The target was a glycolipid transfer protein domain-containing protein from flowering plants (Mesangiospermae), possibly just one domain of it. Its site was a largely helical, hydrophobic surface bordered by polar residues and the N-terminal loop.

Target sequence: MEGTVFTPSLEGMKHVKSESGVILTKPFLEVCKHILPVLEAGTKYASDPSKYEQLHSMVTVEVSAKIAKSSSSCTNGLLWLTRAMDFLVALFHNLVKHPEWQMSQACSDAYNKTLKKWHGWHASSSFSVAIKLPSERKKFMEIISGSGDINADIDKFCATFSPLLAANHKFLASVGMDDLKAS

Starting design, a 63-residue minibinder with two helices: MKKKKLSFEEKLEEFLKKELKKDTKEFKKAMGGKISPKKAKIMAWLFLLPSGYKVYEQFLSSF

In silico complex, binder last:
Amino acid sequence: MEGTVFTPSLEGMKHVKSESGVILTKPFLEVCKHILPVLEAGTKYASDPSKYEQLHSMVTVEVSAKIAKSSSSCTNGLLWLTRAMDFLVALFHNLVKHPEWQMSQACSDAYNKTLKKWHGWHASSSFSVAIKLPSERKKFMEIISGSGDINADIDKFCATFSPLLAANHKFLASVGMDDLKAS
Amino acid sequence: MKKKKLSFEEKLEEFLKKELKKDTKEFKKAMGGKISPKKAKIMAWLFLLPSGYKVYEQFLSSF
Repeated sequence: MEGTVFTPSLEGMKHVKSESGVILTKPFLEVCKHILPVLEAGTKYASDPSKYEQLHSMVTVEVSAKIAKSSSSCTNGLLWLTRAMDFLVALFHNLVKHPEWQMSQACSDAYNKTLKKWHGWHASSSFSVAIKLPSERKKFMEIISGSGDINADIDKFCATFSPLLAANHKFLASVGMDDLKAS
Repeated sequence: MKKKKLSFEEKLEEFLKKELKKDTKEFKKAMGGKISPKKAKIMAWLFLLPSGYKVYEQFLSSF
């Protein structure tokens, strides 16, 4: 692997905002896809670039149509994607700042700070089991580093991506959609 | 000792291992096959950790 696991996302960050500073849907999702495995994405809302090209416009459309709270909405999907990325940013930050922590400790701390308050019993149980599946921290760090400087790339990623996540939360809160919980 | 009955946690772990293997294959596909199997498994595990991977999948399917 040339560079780190973050190399493609850091390149994609250059295209996430329009000239006017607005977050663009497709580039934002591509940045996320380089870190989170992408299952087949629906194409339902990609058909009208003038209406859905801007990330937050999809939310506005669904709020106006009174479908934003549906479990299948783009709004709900954006909320949970933003929260999942909050967790990953916190996890990678922990790995840089606490080189002495084991993976399970880094994961648990990140989860407690980000996802735990939104999760019910089943989600929390799944997390507790899932953290037992990884390789050792040393092997994990070697794999994600590749030939690159992983600490520098994590710092760059967190610094550039965290403001996008904050903007998502600010916008979702402005339409009353940032406080939904899962089971 | 012979086979013992699997606990709920052990059954959940077997389920999550299967999901990890499935998601590893899907992640390699999404990356155009340009990542190693070890890297694909780690990225699939990072997806599995936030229990919202079903929520994430649902979001992507709406695009």

All structures and binding effects described here were computed, not measured.

## Step 1: Positions 49 and 50

Binder Leu49, which touched target Phe87, Phe127, Ala130 and Ile131, changed to Gln, and Pro50, beside target Ala84 and Phe87, to Asp. Predicted binding was far weaker, so the start remained the running best. No reliable complex emerged, probably because polar groups were costly to bury among these hydrophobic residues.

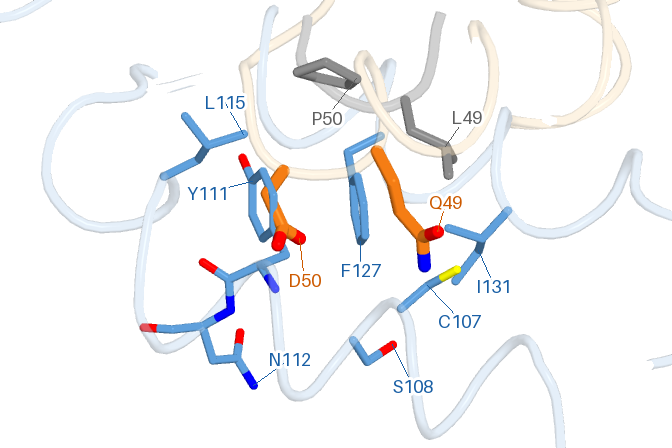
Leu49 to Gln and Pro50 to Asp overlaid on the earlier pose, with old side chains gray, new ones orange and target residues, including Phe127 and Ile131, blue. Throughout, dashed lines are the polar contacts of just the one model drawn; the discussion ignores those that don't recur across predictions.

## Step 2: Positions 39 and 43

The binder mutations were Lys39 to Arg and Met43 to Leu. The lysine had touched target Met1 and Val5, the methionine Val5 and Ile35. The variant was predicted to bind more tightly and became the running best. In a shifted pose, Arg39 formed a salt bridge with target Glu2 and hydrogen bonds to the backbone of Gly3, Ile143 and Ile144, while Leu43 touched target Val5. Arginine's multiple hydrogen-bond donors plausibly helped, though neither mutation was tested alone.

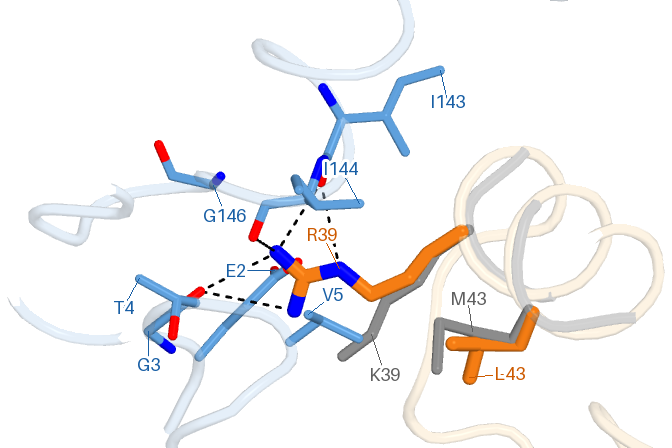
Lys39 to Arg and Met43 to Leu, with target Glu2, Gly3, Val5, Ile143 and Ile144.

## Step 3: Positions 16, 53 and 54

Leu16 to Gln replaced a contact with target Val129 and Ala130, Tyr53 to Lys one with Trp80, His119 and Ala182, and Lys54 to Glu a glancing one with Glu40. Predicted binding was stronger, and all three were kept. Gln16 retained leucine's partners and added hydrogen bonds to target Ser126 and the Ala130 backbone. Lys53 bonded to the backbone of target Ser183, while Glu54 had no lasting partner. The added hydrogen bonds may together explain the gain.

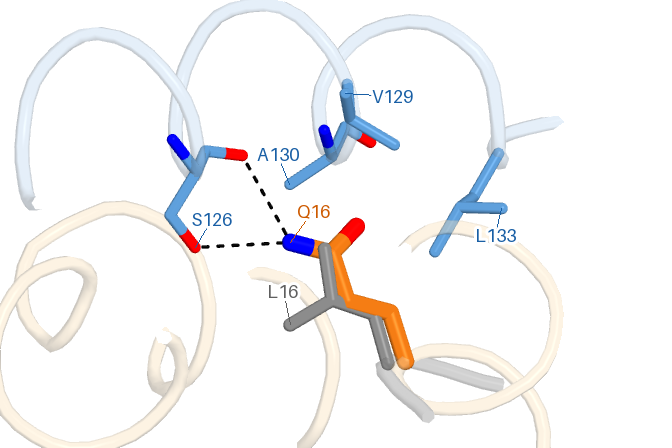
Leu16 to Gln, with target Ser126, Val129 and Ala130.

## Step 4: Positions 9, 42 and 43

This step combined Glu9 to Gln, Ile42 to Glu and Leu43 to Met. Glu9 had formed a salt bridge with target Lys132, Ile42 had rested against target Phe140 and Ile143, and Leu43 against target Ile35 and Pro37. The variant was predicted to bind far worse and was dropped. It could not be placed reliably. A buried charge at position 42 was the likeliest cause, perhaps compounded by removing the salt bridge.

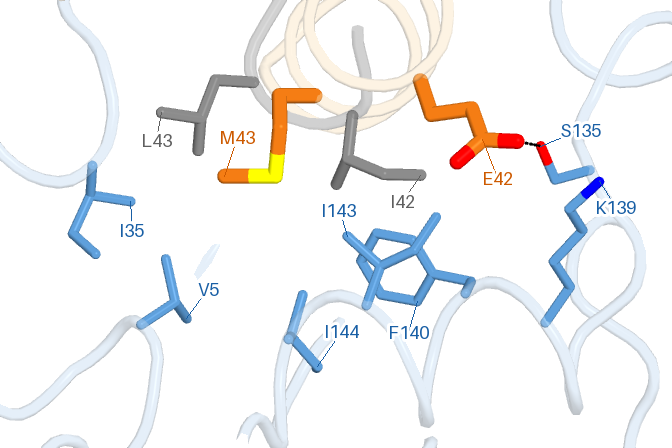
Ile42 to Glu and Leu43 to Met, with target Ile35, Phe140 and Ile143.

## Step 5: Positions 39, 42 and 46

Arg39 to Gln altered the residue bonded to the target's backbone, while Ile42 to Val and Leu46 to Thr altered those covering target Leu88, Phe140 and Ile143. Predicted binding was much weaker, and the running best stood. No dependable pose remained; smaller side chains may have underfilled the hydrophobic patch just as arginine's bonds were removed.

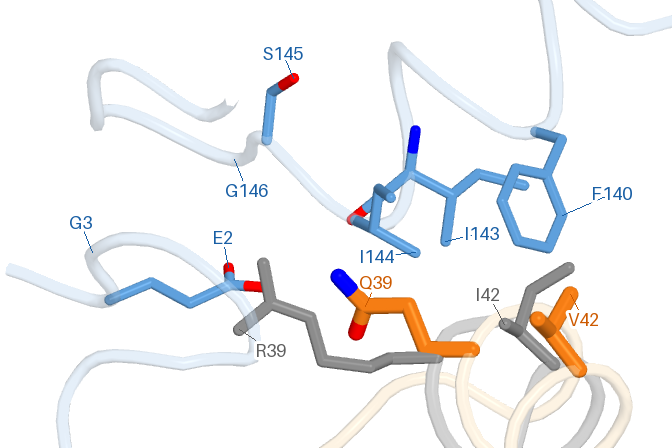
Arg39 to Gln and Ile42 to Val overlaid on the earlier pose, with target Glu2, Phe140 and Ile143.

## Step 6: Positions 43 and 57

Leu43, against target Ile35 and Pro37, changed to Val, and Glu57, which grazed target Ser183, to Tyr. Predicted to bind far more weakly, the variant was set aside. Its placement was uncertain. Valine is shorter than leucine and less favorable in helices, which may have mattered, but the tyrosine could also have contributed.

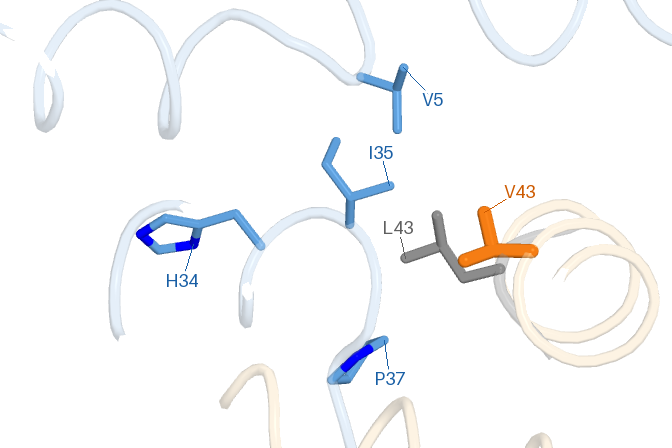
Leu43 to Val overlaid on the earlier pose, with target Ile35 and Pro37.

## Step 7: Positions 13, 38 and 49

Glu13 to Ala, Lys38 to Arg and Leu49 to Pro came together. Glu13 had touched target Val129 and Leu133, Lys38 target Ile143, and Leu49 the pocket around target Phe87 and Phe127. Predicted binding was far weaker, and none was kept. There was no trustworthy pose. Proline lacks a backbone hydrogen-bond donor, so it may have distorted the second helix while also vacating the pocket.

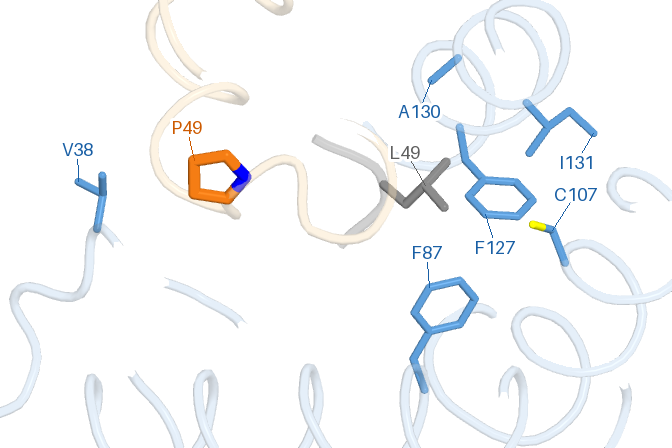
Leu49 to Pro overlaid on the earlier pose, with target Phe87, Phe127 and Ile131.

## Step 8: Positions 38 and 43

Lys38, beside target Ile143, changed to Leu, and Leu43, beside target Ile35 and Pro37, to Ile. This variant was predicted to bind much worse and was discarded. It found no convincing position on the target. Together with step 6, this hinted that position 43 disfavored side chains branching next to the backbone, although both steps included another mutation.

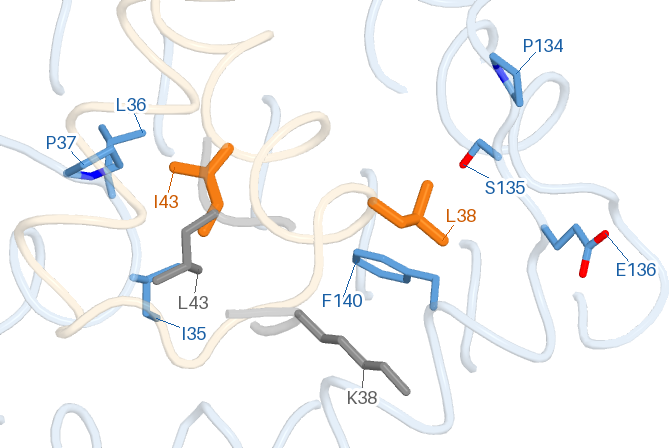
Leu43 to Ile and Lys38 to Leu, with target Ile35, Pro37 and Phe140.

## Step 9: Positions 12, 38 and 39

Leu12 to Phe and Lys38 to Glu changed neighbors of target Val129 and Ile143, respectively, and Arg39 to Lys changed the partner of target Glu2. Predicted binding was far weaker, leaving the running best in place. Phe12 and Glu38 kept those neighbors, but Lys39 touched only target Met1. Losing arginine's salt bridge and backbone bonds seemed the main cost.

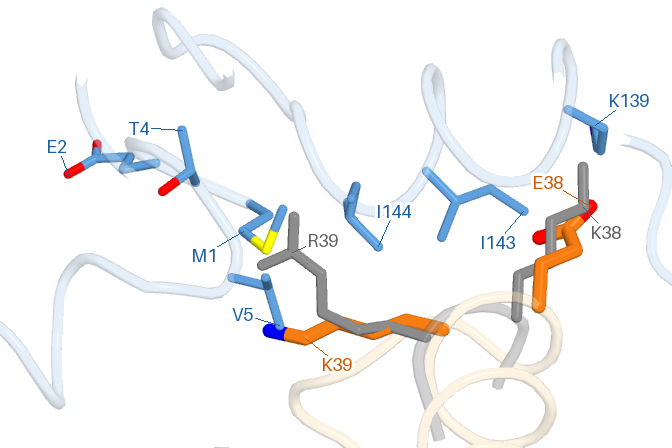
Arg39 to Lys and Lys38 to Glu, with target Met1, Glu2 and Ile143.

## Step 10: Positions 23 and 50

Asp23, which had no regular target partner, changed to Trp, and Pro50, against target Ala84 and Phe87, to Val. The design was predicted to bind better and became the running best. Trp23 reached target Val38, while Val50 kept proline's contacts and added target Leu115. Broader hydrophobic contact probably helped, and removing proline may have steadied the helix.

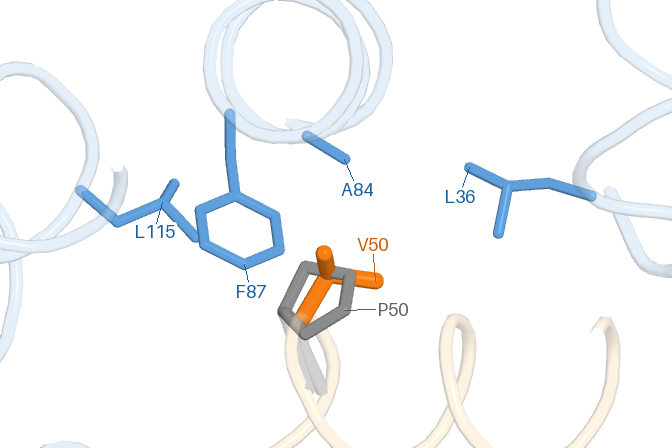
Pro50 to Val, with target Leu36, Ala84, Phe87 and Leu115.

## Step 11: Positions 1, 31 and 38

In the binder, the unengaged Met1 changed to Gln, Met31, beside target Pro37, to Arg, and Lys38, beside target Ile143, to Asp. Predicted binding was essentially unchanged, and the mutations were not adopted. Arg31 bonded to the backbone of target His34, perhaps offsetting the lost methionine contact. Asp38 still touched target Ile143, suggesting that charge there mattered little.

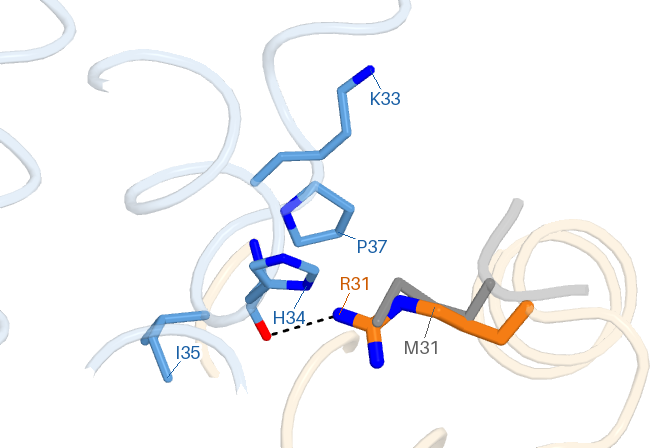
Met31 to Arg, with target His34 and Pro37.

## Step 12: Positions 20, 39 and 56

The mutations were Leu20 to His, Arg39 to Lys and Tyr56 to Phe. Leu20 had brushed target Leu133, Arg39 had held its hydrogen-bond network, and Tyr56 had lain against target His122, Ser125 and Ser126. Predicted binding was weaker, so the running best stayed. His20 was unengaged, Phe56 remained against target His122, and Lys39 only grazed target Ile143. The lost network again seemed responsible, though Glu9 also lost its salt bridge to target Lys132.

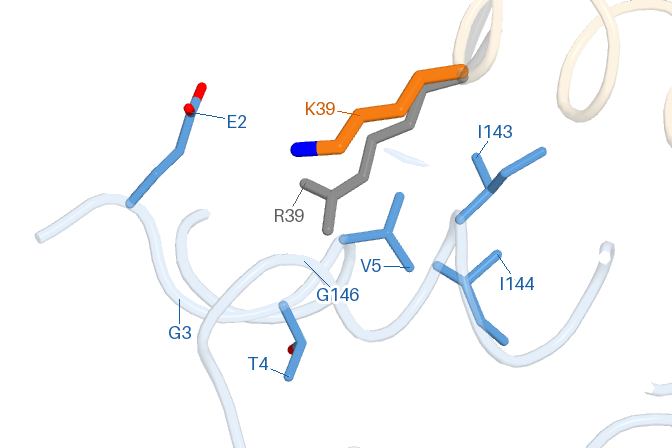
Arg39 to Lys, with target Glu2, Gly3, Ile143 and Ile144.

## Step 13: Positions 4, 58 and 63

Lys4 to Glu, Gln58 to Glu and Phe63 to Gln changed binder residues that made no persistent contact with the target. The result was predicted to bind more tightly and was carried forward. The new residues were equally unengaged, so the contacts did not explain the gain.

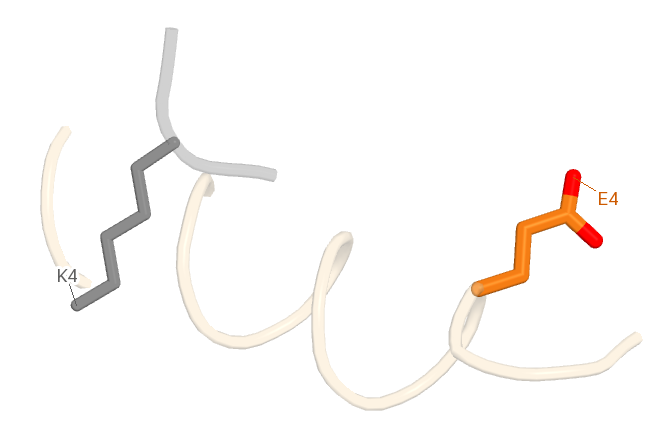
Lys4 to Glu, with the old binder overlaid on the new pose and no target residue near enough to draw.

## Step 14: Positions 13, 35 and 56

Glu13 to Gln, Ile35 to Phe and Tyr56 to Asn were made in the binder. Glu13 had touched target Val129 and Leu133, the loop residue Ile35 had been free, and Tyr56 had covered target Trp121, His122, Ser125 and Ser126. The variant was predicted to bind worse and was dropped. Phe35 reached target Val5 and Pro8, but Gln13 kept only target Val129 and Asn56 only target His122. Losing the broad ring at position 56 plausibly outweighed the new contacts.

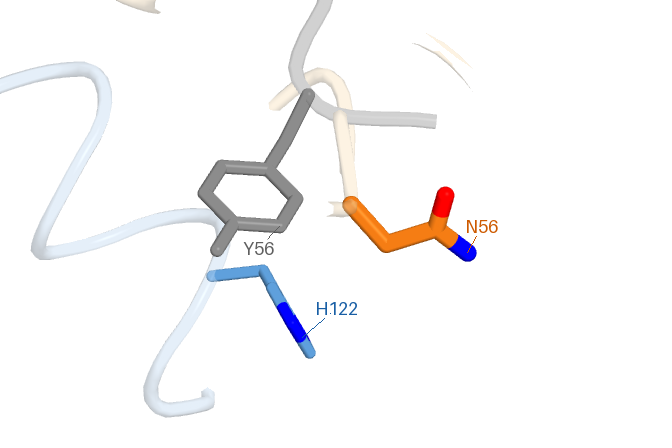
Tyr56 to Asn beside target His122, with the old binder overlaid on the new pose.

## Step 15: Positions 16 and 56

Gln16, hydrogen-bonded to target Ser126 and Ala130, changed to Thr, and Tyr56, against target Trp121 and His122, to Phe. Predicted binding stayed about the same, and the running best was retained. Thr16 traded the hydrogen bonds for contact with target Leu133. Phe56 kept both aromatic neighbors, suggesting that the ring mattered more than the hydroxyl.

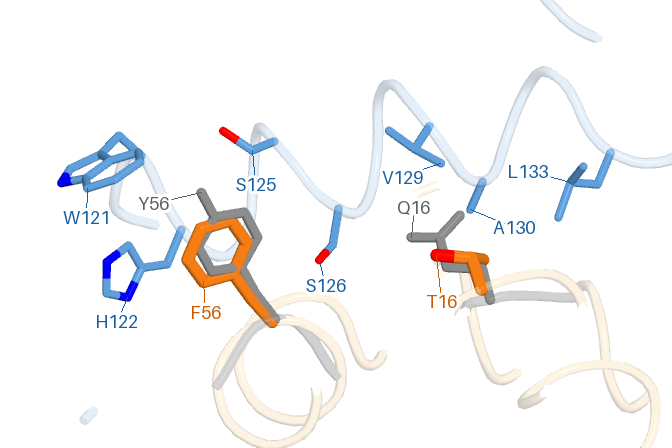
Tyr56 to Phe and Gln16 to Thr, with target Trp121, His122, Ser126 and Leu133.

## Step 16: Positions 39 and 53

Arg39, bonded to the backbone of target Gly3, Ile143 and Ile144, changed to Met, and Lys53, beside target Ser183, to Phe. Predicted binding was weaker, and neither was kept. Phe53 still touched target Ser183. Met39 lay against target Met1, Val5, Ile143 and Ile144 without hydrogen bonds, suggesting that hydrophobic contact could not replace them.

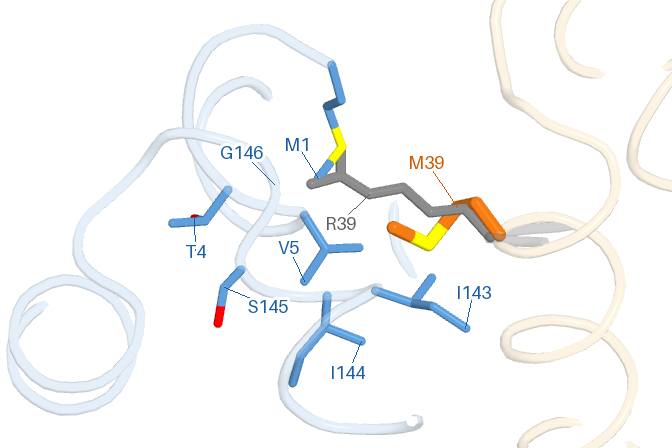
Arg39 to Met, with target Met1, Val5, Ile143 and Ile144.

## The final design and the target's preferences

The overall best came from step 13 and was predicted to bind far better than the start, with a confidently modelled interface. It carried Lys4 to Glu, Leu16 to Gln, Asp23 to Trp, Lys39 to Arg, Met43 to Leu, Pro50 to Val, Tyr53 to Lys, Lys54 to Glu, Gln58 to Glu and Phe63 to Gln.

Final sequence: MKKEKLSFEEKLEEFQKKELKKWTKEFKKAMGGKISPKRAKILAWLFLLVSGKEVYEEFLSSQ

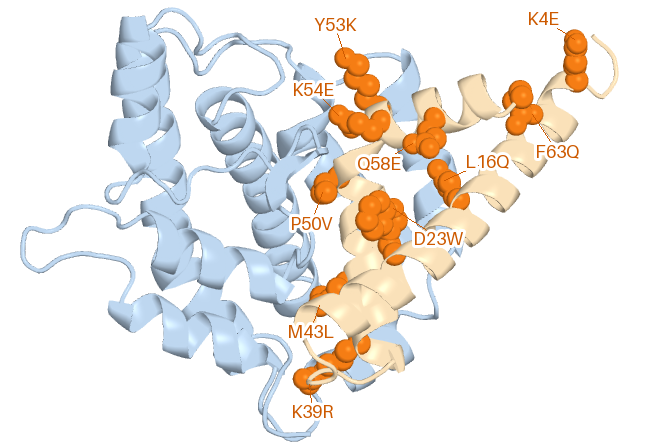
The final complex, with the target pale blue, the binder pale orange and side chains that differ from the start as orange spheres.

The predictions favor a hydrophobic face on the binder's second helix: Ile42, Leu43, Leu46, Leu49 and Val50, alongside the never-mutated Trp45 and Phe47. Around it, they favor arginine at 39 to hydrogen-bond the target's backbone and an aromatic ring at 56 against target Trp121 and His122. Position 16 appears to accept Gln or Thr, and in the final model Glu9 and Glu54 paired with target Lys132 and Lys44.

Because mutations always came in groups, the cautions are inferences. The predictions argue against replacing Arg39, putting polar or charged residues on the hydrophobic face, and using proline at 49, valine or isoleucine at 43, or a small polar side chain at 56.